Client: My target is a DUF3850 domain-containing protein from Aeromonas: MIHELKIAPCYFSAVESGEKTFEIRDNRDRGFQKGDLVVLKEYDRKVPIESFRFTGKQITKVITYVTNYEQQPGFVVFAMADPDQISKEHAV

My starting nanobody is: QVQLQESGGGLVQAGGSLRLSCAASGSNVSSYVVGWYRQAPGKQRELVAVIARRYTAYADSVKGRFTISRDNAKNTVYLQMDSLRPEDTAVYYCNANDRRVGSVAYWGQGTQVTVSS

Computed backbone of the complex, before any changes:
């Protein structure tokens, strides 16, 4: 349904530019599915004080495909796209 | 940059309805992904509904009871809340971020919703 995920600044930049259209994530307690919404929140683990690690930047994507082929147990790869490219009929 | 102002909160009996409004100014709300969050006392802020241009999504806890919508002419996003329960009691916030690029999220001030049994 709706997933809020932390993402390192280098990967956030790649998603923002359009180079990175996928994520590799532990799926044991999430249940990532096609049509789910993902909010990627930029999180800089190099900042010492945890309350400052969220930079305030975020980007919203919709999962378009999920596979666990050749992944470690419990992990998936999911593809994601801009919500603007998804019709209301197909997203719910 | 966009400024957001929530309204429509209040006290309502369980099973009742409220419609929250998130009025935007400074920019067109249609340029943003708008979410409704809620925070109950002692709990983490929870994302409950999201609208982008043609896409909507809901948290499982509110699916089928809450409806997010946008009126571009009024530059406003709504959260229609039906079949309200005491556990829906929270401060409700809207936020907005740019649809096409990562951006700092803009937040409203929040509106209190209280559902009595």
């Amino acid at each position: 349904m709706i997933h809020e995920l932390k993402i390192a600044p280098c990967y956030f930049s790649a998603v923002e530019s359009g180079e990175k259209t996928f994520e590799i994530r532990d799926n044991r307690d999430r249940g990532f599915q096609k049509g789910d919404l993902v909010v990627l929140k930029e999180y800089d683990r190099k900042v010492p004080i945890e309350s400052f690690r969220f930079t305030g930047k975020q980007i919203t994507k919709v999962i378009t495909y999920v596979t666990n082929y050749e992944q470690q147990p419990g992990f998936v790869v999911f593809a994601m796209a801009d919500p603007d490219q998804i019709s209301k009929e197909h997203a719910v | 940059q966009v400024q957001l102002q929530e309204s429509g909160g209040g006290l309502v009996q369980a099973g009742g309805s409220l419609r929250l409004s998130c009025a935007a100014s400074g920019s067109n709300v249609s340029s943003y992904v708008v979410g409704w969050y809620r925070q109950a006392p002692g709990k983490q802020r929870e994302l409950v509904a999201v609208i982008a241009r043609r896409y909507t999504a809901y948290a499982d806890s509110v699916k089928g009871r809450f409806t997010i919508s946008r009126d571009n002419a009024k530059n406003t996003v709504y959260l229609q809340m039906d079949s309200l329960r005491p556990e829906d009691t929270a401060v409700y916030y809207c936020n907005a971020n740019d649809r096409r690029v990562g951006s700092v999220a803009y937040w409203g001030q929040g509106t209190q919703v209280t559902v009595s049994s």

How does it sit?

Consultant: The structures and binding effects I describe are model predictions, so experiments might show otherwise. Numbering is sequential along each chain.

The nanobody's CDR3 pairs backbone to backbone with target G56 and Q58, and its R99 forms a salt bridge with target D84. CDR2 covers target I2, L37 and P83. V33 in CDR1 rests on target T60, and framework L47 on target I2 and E4.

Client: What does A52I/V104I do?

Consultant: It is predicted to bind more weakly. In the parent sequence, A52 in CDR2 packs against target P83, while V104 in CDR3 grazes target G56 and K57. The candidate has no reliable placement, though isoleucine may be too bulky beside P83.

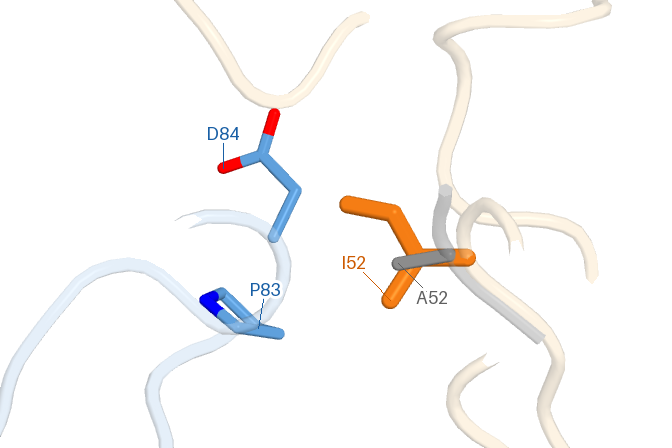
A52I near target P83 and D84, with the old side chain gray, the new one orange and target residues blue. The close-ups each come from a single predicted structure, whose polar contacts are dashed; the text counts only contacts that most of the models share.

Client: And T56E/S103D?

Consultant: Predicted affinity decreases, and the binding mode is uncertain. Binder T56 in CDR2 has no lasting contact, while S103 in CDR3 pairs with the backbone of target Q58. Aspartate there might be repelled by target E16, which contacts the neighboring binder residue.

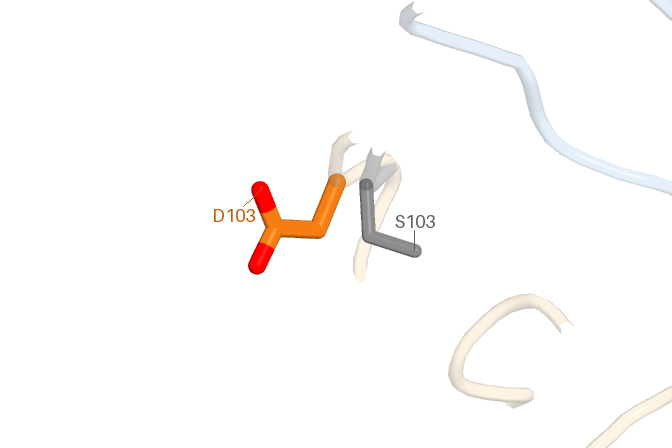
S103D, with no target residue close enough to be drawn.

Client: What about N97F/V101I?

Consultant: Computed binding goes down. Both substitutions enlarge CDR3 residues: N97 lies against target Q58, and V101 brushes target E16 and I59. Crowding is possible, but no dependable structure shows it.

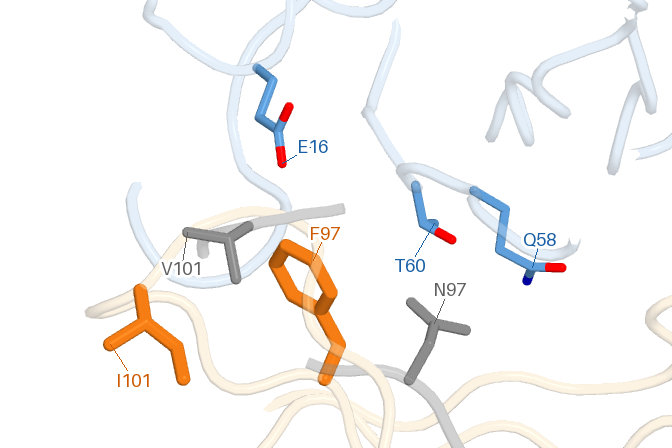
N97F/V101I with target E16, Q58 and T60.

Client: How does Y58F/S103N fare?

Consultant: It gives a large predicted gain and becomes the parent sequence. Binder N103 keeps serine's backbone pairing with target Q58, packs against target I59 and hydrogen-bonds to target E16. A neutral amide can donate to that carboxylate without repulsion. Binder F58 in CDR2, like the tyrosine, only skims target M1 and I2.

Framework Y37 and L47 gain hydrogen bonds to target K41 and E4 respectively, while binder R99 loses its packing on target D84 and G102 its bond to target E16. N103 looks the likelier contributor, but the substitutions come together.

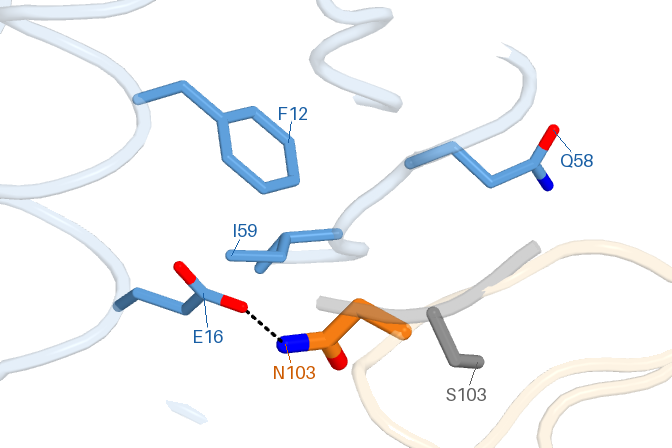
S103N among target F12, E16, Q58 and I59.

Client: What happens with F58L/G102L?

Consultant: This is predicted to bind much more weakly, with no clear docking position. Binder F58 has little contact to lose, and G102 only grazes target E16 and K57. Glycine may permit a CDR3 turn that leucine strains.

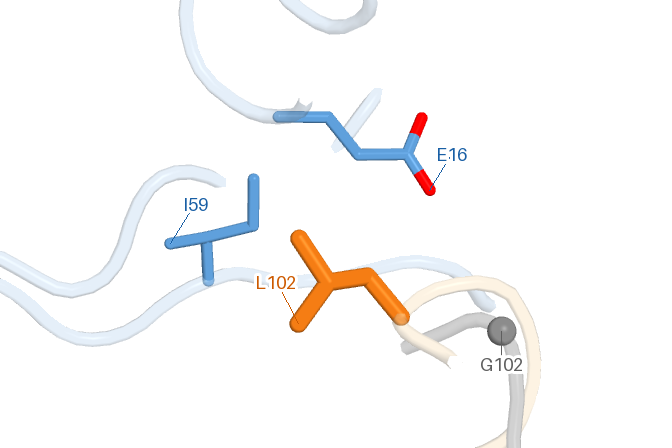
G102L beside target E16 and I59.

Client: And R54Q/N103I?

Consultant: Predicted affinity decreases sharply, and the complex is poorly defined. R54 in CDR2 hardly reaches target A91. Isoleucine cannot reproduce binder N103's side-chain hydrogen bond to target E16, which is a plausible cause.

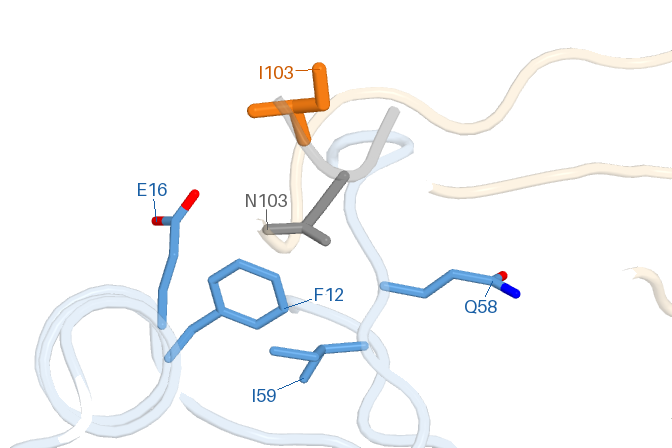
N103I with target F12, E16, Q58 and I59.

Client: What about R54L/R99H?

Consultant: That is a large predicted loss, without a trustworthy structure. These binder arginines only brush target A91 and D82 respectively, so contacts explain little. Removing positive charge near an acidic loop might matter.

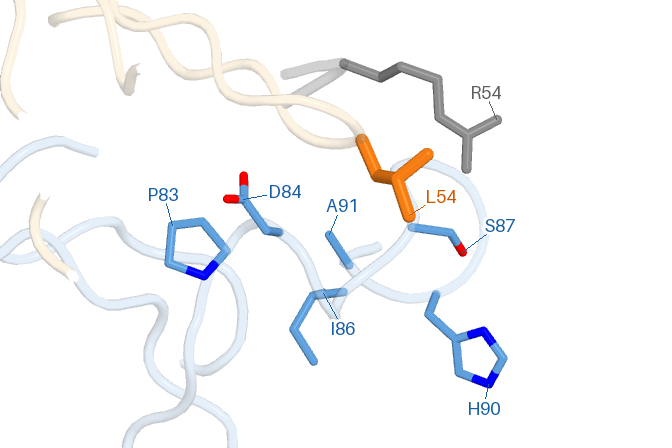
R54L near target P83, D84, I86 and A91.

Client: How about A59G/G102E?

Consultant: Computed binding goes down steeply, leaving the placement unresolved. A59 in CDR2 has only marginal contact with target I2. Glutamate at binder position 102 puts negative charge near target E16 and again removes the glycine; either could hurt.

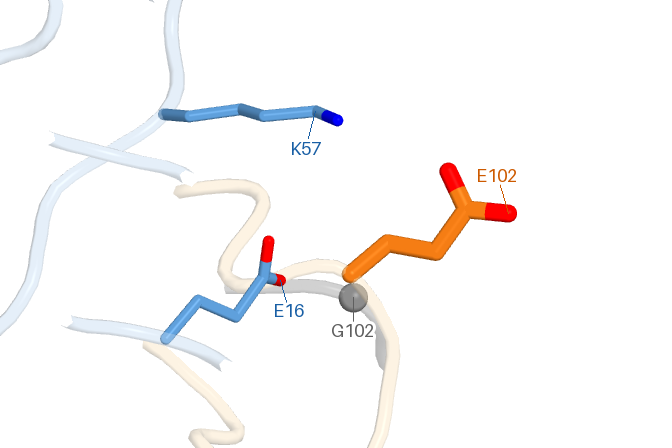
G102E beside target E16 and K57.

Client: What does Y55F/N103D do?

Consultant: It is predicted to be very harmful, and no convincing complex emerges. Y55 in CDR2 packs against target L37 and V62 and hydrogen-bonds to the backbone of target G35, a bond phenylalanine's ring cannot make. I suspect binder D103 more, since it replaces a donor to target E16 with a like charge, but neither change is isolated.

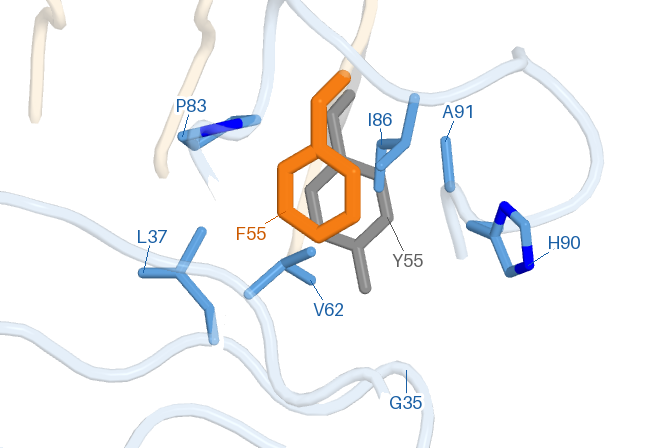
Y55F among target G35, L37, V62 and P83.

Client: And N97Y/V104L?

Consultant: Predicted affinity decreases. Binder Y97 gives up asparagine's hydrogen bonds to target Q58, instead packing on Q58 and I59 and bonding to target T60. Binder L104 now packs on target G56.

Elsewhere, binder Y37 and R54 gain hydrogen bonds, but binder V33, Y37 and L47 lose contacts with target T60, K41 and E4 respectively. The larger side chains may gain local contact by shifting the wider interface.

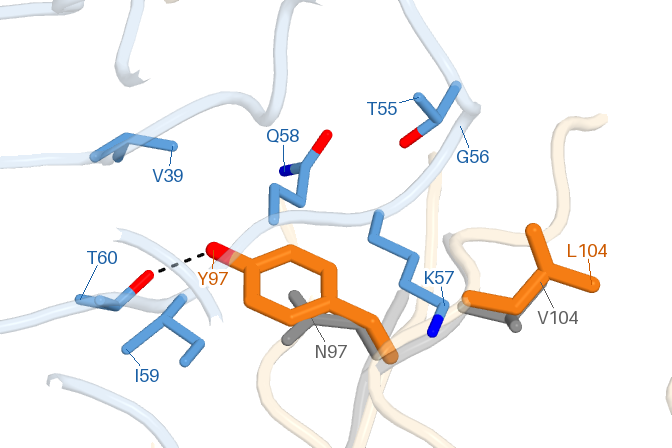
N97Y/V104L along target G56, K57, Q58, I59 and T60.

Client: What about F58E/N97Q?

Consultant: It is predicted to bind far more weakly, and its orientation is unclear. Binder E58 brings charge near the hydrophobic target M1 and I2. Binder Q97 keeps an amide but lengthens it, perhaps fitting poorly against target Q58.

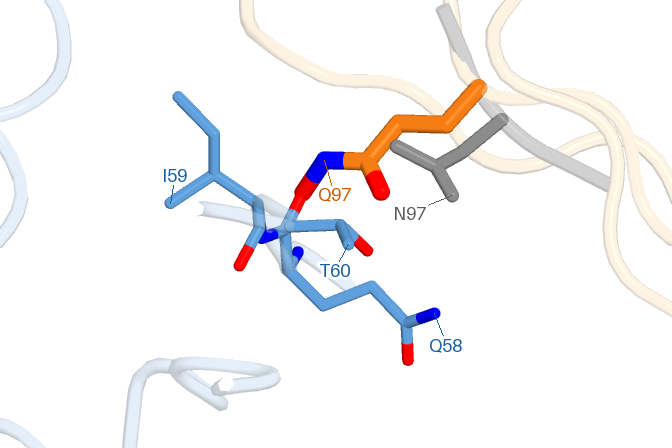
N97Q with target Q58, I59 and T60.

Client: How does N97V/R99Q fare?

Consultant: Computed binding goes up, so this becomes the parent sequence. Binder V97 still packs on target Q58, without asparagine's hydrogen bonds. Binder Q99 trades arginine's faint contact with target D82 for packing on target I59 and T60 and a hydrogen bond to T60's backbone. Compactness may matter more than polarity at position 97, and position 99 evidently needs no positive charge here.

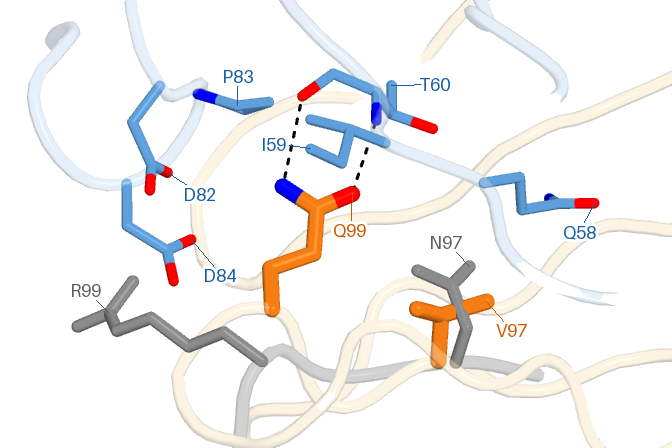
N97V/R99Q near target Q58, I59, T60 and D82.

Client: And V33T/A59Y?

Consultant: The pair is predicted to be harmful. Binder T33 rests on target T60 as valine does, and binder Y59 still only grazes target I2. Binder R53 gains a salt bridge to target D84, while L47 loses its backbone bond to target E4. These contacts offer no clear explanation.

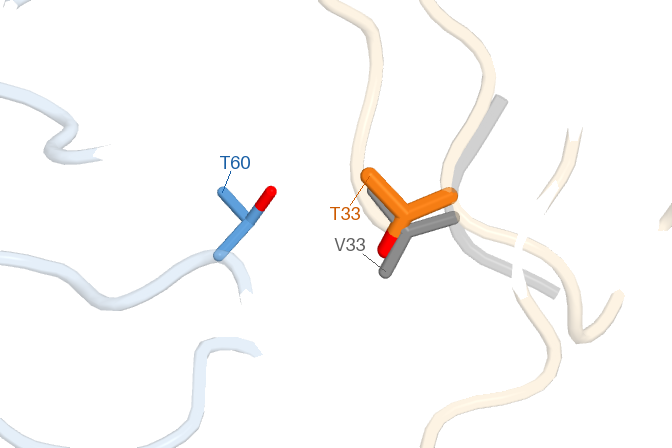
V33T against target T60.

Client: What happens with V104A/A105K?

Consultant: There is a large predicted loss. Binder A104 loses valine's light contact with target G56 and K57. Binder K105 hydrogen-bonds to target G56 and Q58, but alanine's backbone-to-backbone pairing with G56 is gone. Binder L47 also loses contacts with target E4 and V39, and N95 its bond to target Q58. Disturbing this end of CDR3 may unseat the adjacent framework.

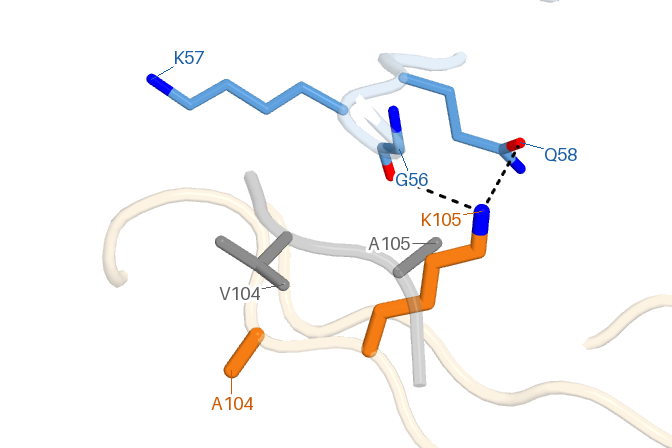
V104A/A105K beside target G56, K57 and Q58.

Client: What about A52S/Y55I?

Consultant: It is predicted to bind more tightly and becomes the parent sequence. Binder S52 keeps alanine's packing on target P83 and adds a hydrogen bond to target D84, as suits a small hydroxyl. At binder position 55, tyrosine by now lies against target V62, I86 and A91, whereas isoleucine packs on target L37 and P83. Binder R54 gains packing on target D84 and I86 and a backbone bond to D84. Together, the substitutions may let CDR2 settle closer.

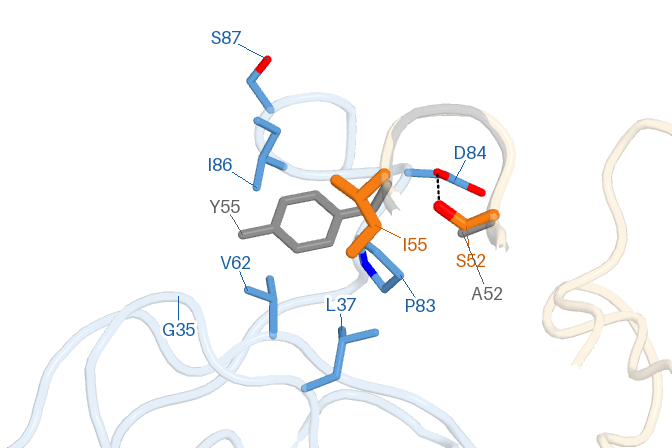
A52S/Y55I among target L37, V62, P83, D84 and I86.

Client: And V50D/A105P?

Consultant: Predicted affinity decreases greatly, with no credible binding mode. V50 in CDR2 covers target I2 and L37, a hydrophobic patch ill suited to aspartate. Proline lacks a backbone NH and could disrupt binder A105's pairing with target G56. Either might be responsible.

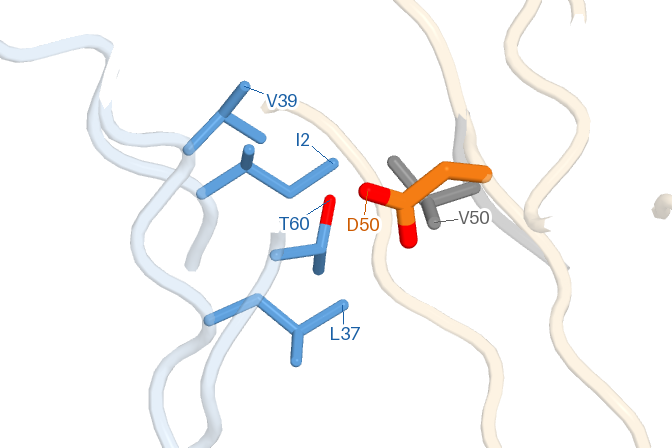
V50D laid onto the earlier design's pose, near target I2, L37, V39 and T60.

Client: Which design is best overall?

Consultant: The one carrying A52S/Y55I/Y58F/N97V/R99Q/S103N. It has a confidently modelled interface and is predicted to bind much more tightly than the start: QVQLQESGGGLVQAGGSLRLSCAASGSNVSSYVVGWYRQAPGKQRELVAVISRRITAFADSVKGRFTISRDNAKNTVYLQMDSLRPEDTAVYYCNAVDQRVGNVAYWGQGTQVTVSS

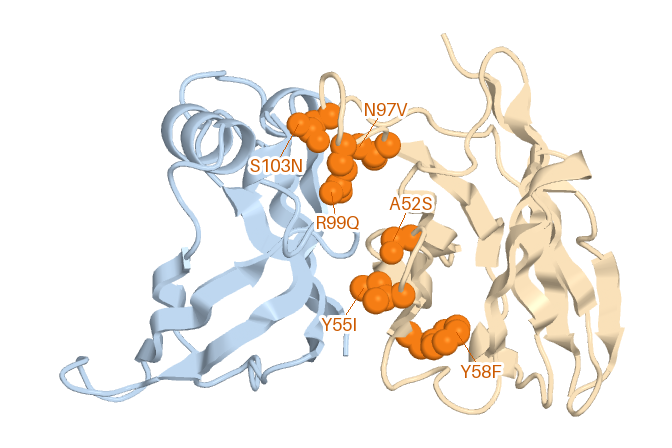
The final complex, with the target pale blue, the binder pale orange and side chains that differ from the start as orange spheres.

Client: So what does this target want from a binder?

Consultant: The predictions favor a CDR3 whose backbone pairs with target G56 and Q58 through binder A105 and N103. They favor a neutral hydrogen-bond donor at binder position 103 for target E16, a compact residue at 97 against target Q58, and glutamine at 99 for target I59 and T60.

They also favor hydrophobic binder L47, V50, I55 and A57 over the patch around target I2, L37 and V39, with a small polar S52 and the backbone of R53 and R54 engaging target D84.

They disfavor acidic residues near target E16 or that hydrophobic patch, bulk at binder positions 52 and 97, and replacing binder G102 or A105. Because every candidate changes two residues, these preferences remain inferences.